Q: The target is a gene transfer agent protein from Alphaproteobacteria: MNEHVAFFGDGERTFALTPDLIIELERKTGAGIGSLCLRFPEGNFRHAELVEIIRLSLIGGGTTPKEAAALADTYAAKRPLTEPFPIAVAVLQAVWSGTPAPTTEGQALPNG

The starting antibody Fv, numbered sequentially along each chain, is: VH: EVQLVQSGAEVKKPGSSVKVSCKASGGYFIYFSFSWVRQAPGQGLEWMGVIYVKEGETDYAQKFQGRVTITADESTSTAYMELSSLRSEDTAVYYCARGVWFMRDGALGYWGQGTLVTVSS VL: NFMLTQPHSVSESPGKTVTISCTRSSGSIDSNPVQWYQQRPGSAPTTVIYRNSNRRSGVPDRFSGSIDSSSNSASLTISGLKTEDEADYYCQSLDSSVNAIVFGGGTKLTVL

Predicted structure:
Amino acid sequence: MNEHVAFFGDGERTFALTPDLIIELERKTGAGIGSLCLRFPEGNFRHAELVEIIRLSLIGGGTTPKEAAALADTYAAKRPLTEPFPIAVAVLQAVWSGTPAPTTEGQALPNG
Amino acid sequence: EVQLVQSGAEVKKPGSSVKVSCKASGGYFIYFSFSWVRQAPGQGLEWMGVIYVKEGETDYAQKFQGRVTITADESTSTAYMELSSLRSEDTAVYYCARGVWFMRDGALGYWGQGTLVTVSS
Amino acid sequence: NFMLTQPHSVSESPGKTVTISCTRSSGSIDSNPVQWYQQRPGSAPTTVIYRNSNRRSGVPDRFSGSIDSSSNSASLTISGLKTEDEADYYCQSLDSSVNAIVFGGGTKLTVL
Repeated sequence: MNEHVAFFGDGERTFALTPDLIIELERKTGAGIGSLCLRFPEGNFRHAELVEIIRLSLIGGGTTPKEAAALADTYAAKRPLTEPFPIAVAVLQAVWSGTPAPTTEGQALPNG
Repeated sequence: EVQLVQSGAEVKKPGSSVKVSCKASGGYFIYFSFSWVRQAPGQGLEWMGVIYVKEGETDYAQKFQGRVTITADESTSTAYMELSSLRSEDTAVYYCARGVWFMRDGALGYWGQGTLVTVSS
Repeated sequence: NFMLTQPHSVSESPGKTVTISCTRSSGSIDSNPVQWYQQRPGSAPTTVIYRNSNRRSGVPDRFSGSIDSSSNSASLTISGLKTEDEADYYCQSLDSSVNAIVFGGGTKLTVL
């Protein structure tokens, strides 16, 4: 499971989008996952897209649907965007490339 | 609106260095990669290197390894490319181009206007 | 380490269809997605196709990209040619073995 762990609202939470949740995200937002991954770093997103990424990824990380809805409403929908936005970007990164491995400055390029 | 605005044209002597800037607007600077691509007169596009701003990681084309340094200044949302030991064959238009840092697929979404660097004695 | 080979030039009449090829010299064309850039005389390149077949916002639907695994190539197809399509076109892919971007040599499209 490609996941992101961050403090969110009242404690540490796991965020993950399973394949089924990606499909639901696309249906709920009307946007393809590739489009979301491209647009979010650009600041080009709708508020509902941000909130749905948080809500659905909380569910995928093990939060109940009822609690995920309450957390997303309180700590994403009703907060300054600087707070939930980095989490949404990290969730999309996890979907795109998996959980990031630690990077070391000056790491050698792989040989072909 | 996304814009990449580069510094103005430069005339340099062989053996010197040039540092070209690329000021980015639109989006969140730390979430981008910036590649530098040059084009000699009448020639094609040649990739020089990239910086991934969030990690500070760089990759350079083998041809330019040791002569090119790519940096980014988050406080000014500006990427830089410095090319040292200039030769006449380094005369080219130098472009910056922006990608999304985690995609690592080589895609360049937006391009700067280009900076002409002329190397002549 | 691979090269992307494009024809040096192609020409076709307004209203017709042209296809610009991009052949990968070693390894599979399917290993990394292919981008296409348009460069009009005196201007910076602009992105027309990303990730094999997706049009950038604002690019007319008469531009399309495709992959042919059997010939180890990518293609940019432009239907309904217009005089403003006259430009240089570059394909591009990532070489993951050395983390380097590779451009094709470029194709000059003339619309006669």

A: All structures and binding effects here are computed estimates that only experiments could confirm.

Q: Claim: the VH R98K design binds better than the starting baseline. Agree or disagree?

A: Agree, it is predicted to bind better and becomes the baseline. In CDR-H3, lysine keeps the salt bridge that arginine makes with target Glu42. VH Val2 now also meets that glutamate, and VH Val100 reaches target Leu38, while VH Phe32 loses target Pro41 and VH Met103 loses target Cys37. The smaller charged group may let its neighbours settle more favourably.

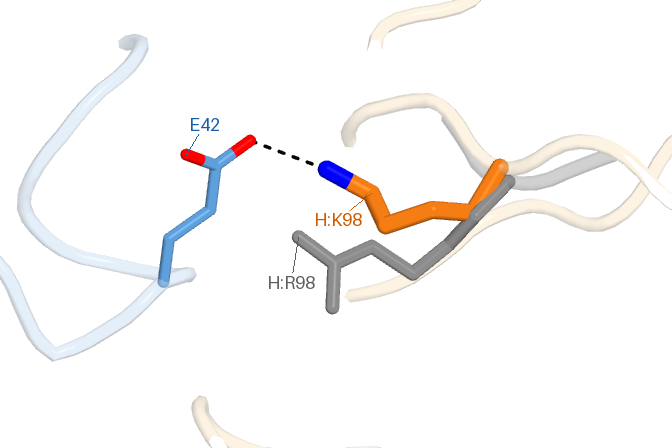
VH R98K beside target Glu42, with the old side chain gray, the new one orange and the target blue. Dashes in these pictures mark polar contacts in a single prediction; only those that persist from model to model count as bonds in the text.

Q: Would you label VH G27F a gain, a loss or neutral?

A: A large predicted loss. Gly27 in CDR-H1 only grazes target Pro41, Glu42 and Gly43. Phenylalanine lies against target Gly43 and Phe85, but among other shifts, VH Tyr28 loses its backbone hydrogen bond to target Pro41. The ring probably gains its contacts by distorting the loop.

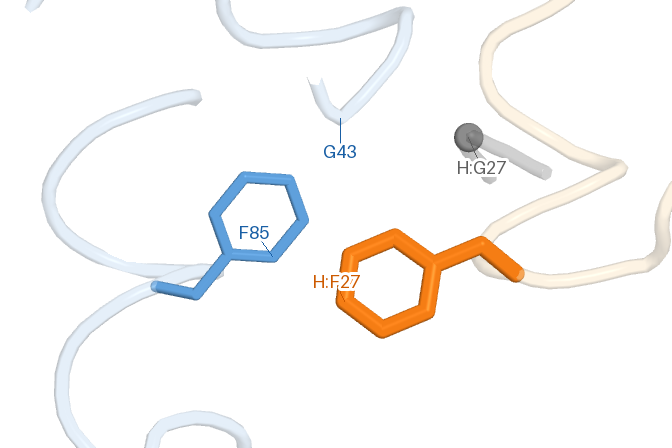
VH G27F near target Gly43 and Phe85, with the old binder laid onto the new pose.

Q: Gain, loss or no change from VH F102M and M103V with VL R51Y?

A: A large computed loss. In the baseline, all three surround target Trp96. In CDR-H3, Phe102 also touches target Cys37, Leu92 and Gln93, while Met103 touches target Leu38 and hydrogen-bonds through its backbone to the tryptophan. Arg51 joins them from CDR-L2. The design has no reliable bound structure, and the blame cannot be divided.

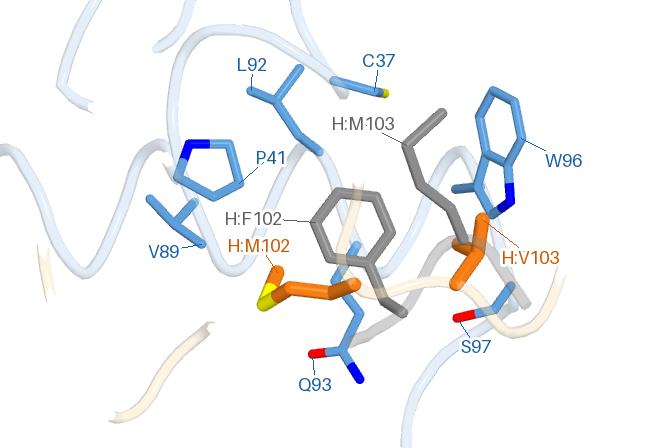
VH F102M and M103V laid onto the earlier pose, near target Cys37, Leu92, Gln93 and Trp96.

Q: Suppose I claim that VH F102L with Y110N beats the baseline. Do you agree?

A: I disagree; predicted binding is far worse. Leucine replaces the ring lying against target Cys37 and Trp96, whereas Tyr110, also in CDR-H3, only brushes target Glu42. That makes the loss of VH Phe102 the likelier cause, although the new contacts are too uncertain to read.

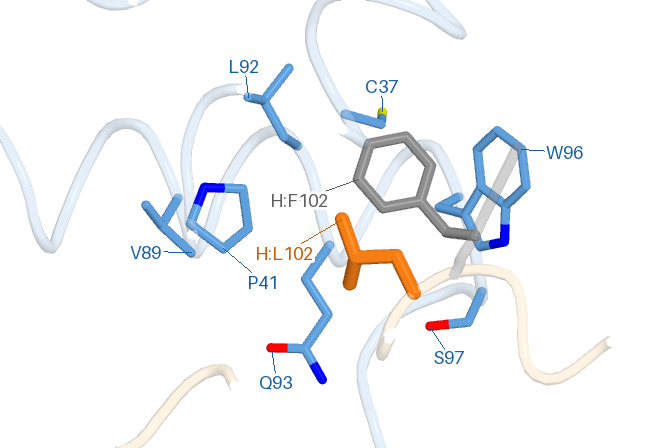
VH F102L among target Cys37, Leu92, Gln93 and Trp96.

Q: How would you label VH F102H alone: gain, loss or neutral?

A: A large modelled loss, with no dependable placement on the target. Histidine keeps a flat ring but is smaller and more polar. The mostly nonpolar patch around target Cys37, Leu92 and Trp96 appears to need phenylalanine's size and hydrophobicity as well as its flatness.

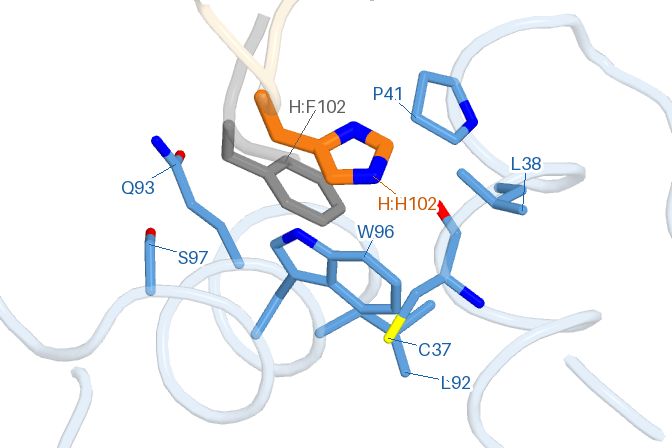
VH F102H facing target Cys37, Leu92, Gln93 and Trp96.

Q: Gain, loss or no change from VH G27Y with F102L?

A: A large loss is predicted, and the bound arrangement is unresolved. This design puts a bulky ring where glycine skims target Pro41 to Gly43, and removes the ring beside target Trp96. Given the earlier designs, either substitution could be harmful.

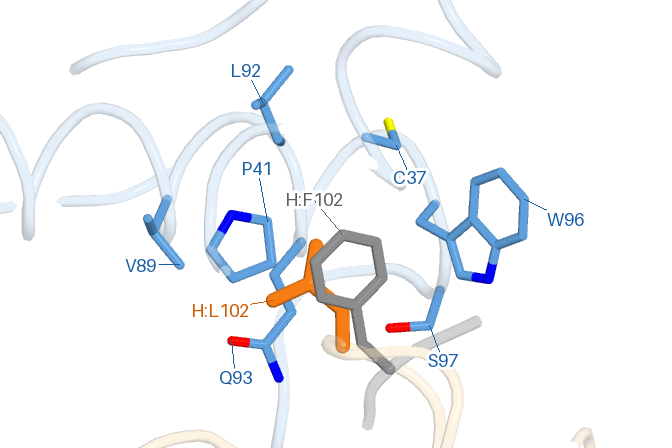
VH F102L with target Cys37, Pro41, Leu92 and Trp96.

Q: Claim: VH Y31M with VL R51W improves on the baseline. Agree or disagree?

A: Disagree; it is expected to bind far worse. Tyr31 in CDR-H1 covers target Pro41, Phe85 and Val89, and VL Arg51 rests against target Trp96. Both patches change at once, and no trustworthy structure shows which suffers.

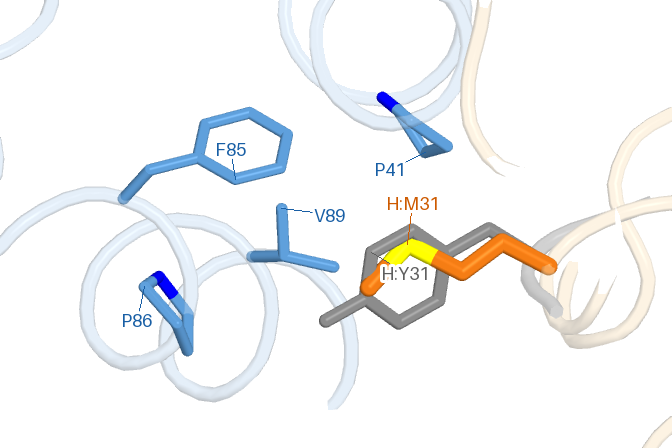
VH Y31M near target Pro41, Phe85 and Val89.

Q: Which label fits VH E55D with VL D30S and R56P: gain, loss or neutral?

A: A predicted gain, so all three enter the baseline. In the preceding baseline, none of these positions holds a steady target contact, although VL Arg56 pairs with target Glu42 in the starting design. Now Asp55 in CDR-H2 just grazes target Leu109, while Ser30 in CDR-L1 and Pro56 in CDR-L2 make no lasting contact. VH Met103 regains target Cys37, but the contacts do not clearly explain the gain.

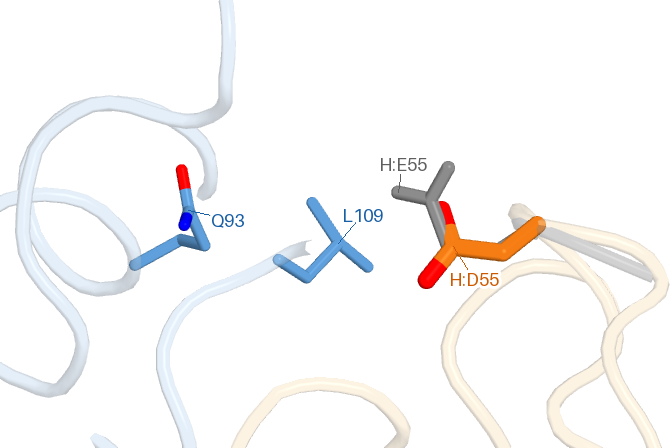
VH E55D with target Gln93 and Leu109.

Q: Gain, loss or no change from VH F34Y and K98R with VL I101Y?

A: A computed loss. Position 34 in CDR-H1 and position 101 in CDR-L3 have no steady target contact before or after. VH Arg98 keeps the salt bridge to target Glu42, but VH Val2 loses its contact there. That fits a preference for lysine, though the tyrosines could also act indirectly.

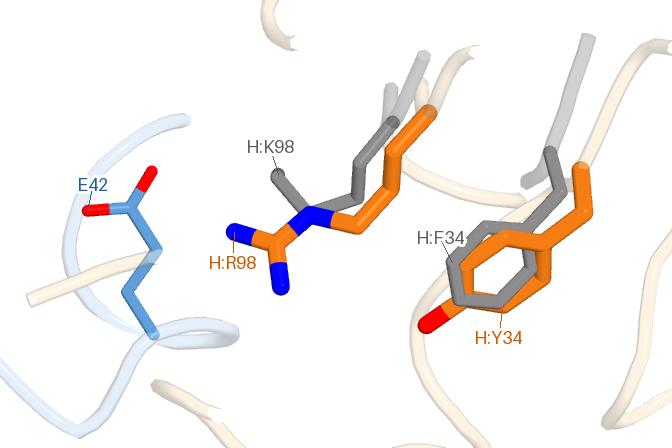
VH K98R and F34Y with target Glu42.

Q: Would you agree that VH F32V binds better than the baseline?

A: No, it is predicted to bind far worse. Phe32 in CDR-H1 lies against target Pro41 and Glu42 in this baseline. A short, branched valine probably cannot span that surface, though the design yields no reliable structure to check.

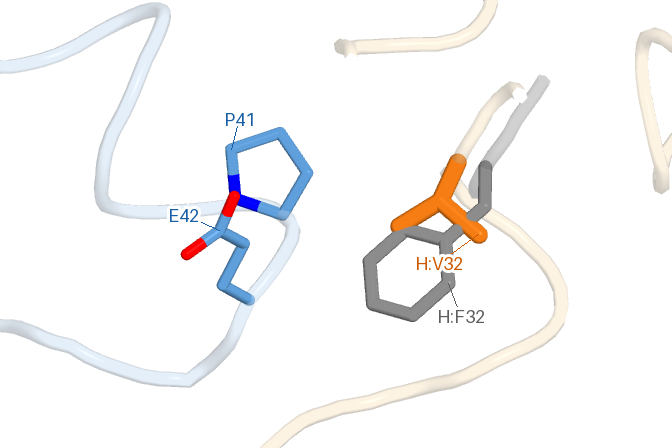
VH F32V beside target Pro41 and Glu42.

Q: Would you call VH Y31M on its own a gain, a loss or neutral?

A: A large modelled loss, again without a settled binding position, so this substitution is damaging even without VL R51W. Methionine is hydrophobic, but its flexible chain seems a poor replacement for a broad ring over target Pro41, Phe85 and Val89.

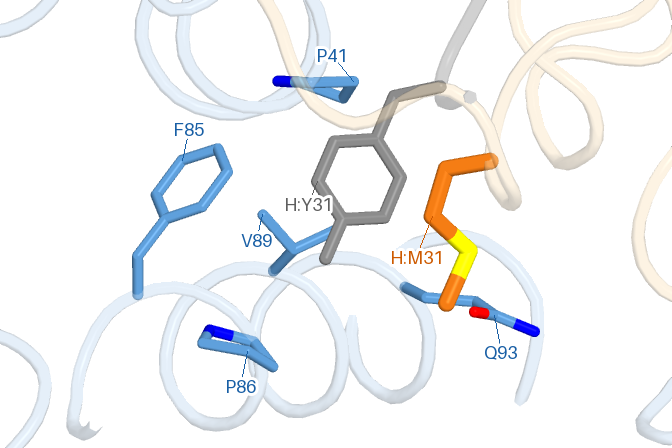
VH Y31M facing target Pro41, Phe85, Pro86 and Val89.

Q: Gain, loss or no change from VH V100I with G109H?

A: A predicted gain, and both CDR-H3 substitutions join the baseline. Isoleucine keeps valine's contacts with target Leu38 and Pro41 while adding a carbon. Histidine reaches target Leu38 where glycine has no steady contact, and VH Phe102 picks up target Pro41. Fuller packing is a plausible reason, but neither substitution can be credited separately.

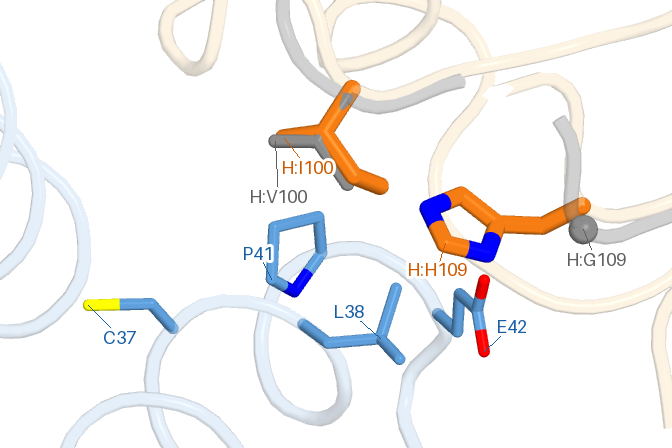
VH V100I and G109H around target Leu38 and Pro41.

Q: Claim: VH Y28R and K98Y with VL Y50W make a better binder. Agree or disagree?

A: Disagree; computed binding is worse. Arg28 in CDR-H1 keeps the backbone hydrogen bond to target Pro41 and the contact with Phe85, but loses Gly43. VH Tyr98 touches and hydrogen-bonds to target Glu42, giving up the salt bridge. In the VL framework, Trp50 keeps target Leu38 and adds Trp96, while VH Phe102 loses target Pro41. The missing charge pair may outweigh the added packing.

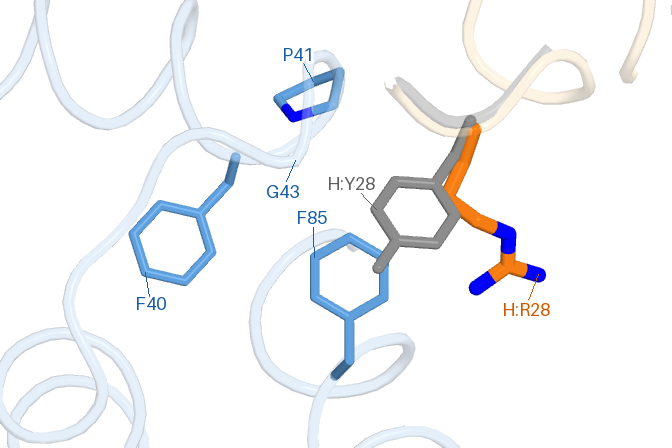
VH Y28R near target Pro41, Gly43 and Phe85.

Q: What label does VH Y31G get: gain, loss or neutral?

A: A large predicted loss. Tyrosine's packing against target Pro41, Phe85 and Val89 shrinks to a faint touch on the proline. Despite some new contacts nearby, VH Gly27 loses its backbone hydrogen bond to target Glu42, VH Tyr28 loses target Gly43, and VH Trp101 loses target Val89. The ring appears to support its neighbours' contacts too.

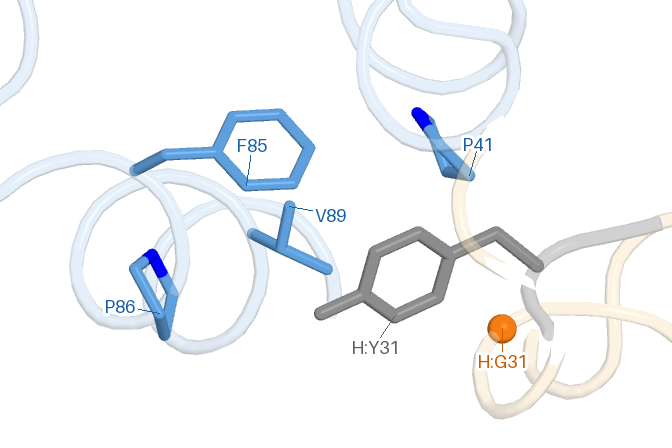
VH Y31G beside target Pro41, Phe85 and Val89.

Q: Which design is best overall?

A: The one carrying VH E55D, R98K, V100I and G109H with VL D30S and R56P. It has a confidently modelled interface and is predicted to bind far better than the start: VH: EVQLVQSGAEVKKPGSSVKVSCKASGGYFIYFSFSWVRQAPGQGLEWMGVIYVKDGETDYAQKFQGRVTITADESTSTAYMELSSLRSEDTAVYYCAKGIWFMRDGALHYWGQGTLVTVSS VL: NFMLTQPHSVSESPGKTVTISCTRSSGSISSNPVQWYQQRPGSAPTTVIYRNSNRPSGVPDRFSGSIDSSSNSASLTISGLKTEDEADYYCQSLDSSVNAIVFGGGTKLTVL

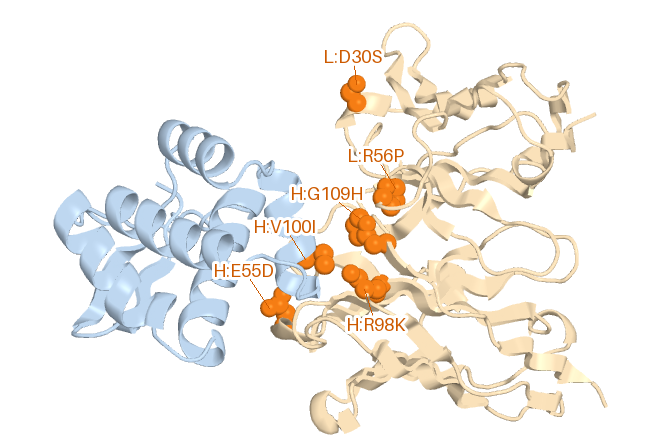
The final complex, with the target pale blue, the binder pale orange and the side chains that differ from the start as orange spheres.

Q: What does this target want from a binder?

A: The predictions favour large aromatic side chains at the core: VH Tyr31 over target Pro41, Phe85 and Val89, VH Phe32 against target Pro41 and Glu42, and VH Phe102 by target Cys37 and Trp96. VH Trp101 and Met103, with VL Tyr50 and Arg51, extend that surface, though their individual importance is untested. The predictions also favour lysine at VH 98 opposite target Glu42, and the pair VH Ile100 and His109 around target Leu38.

They argue against bulk at VH Gly27, where it and VH Tyr28 hydrogen-bond to the target backbone, and against replacing the core rings with smaller, more flexible or more polar side chains. Designs that add packing while giving up a backbone hydrogen bond or the salt bridge are predicted to bind worse.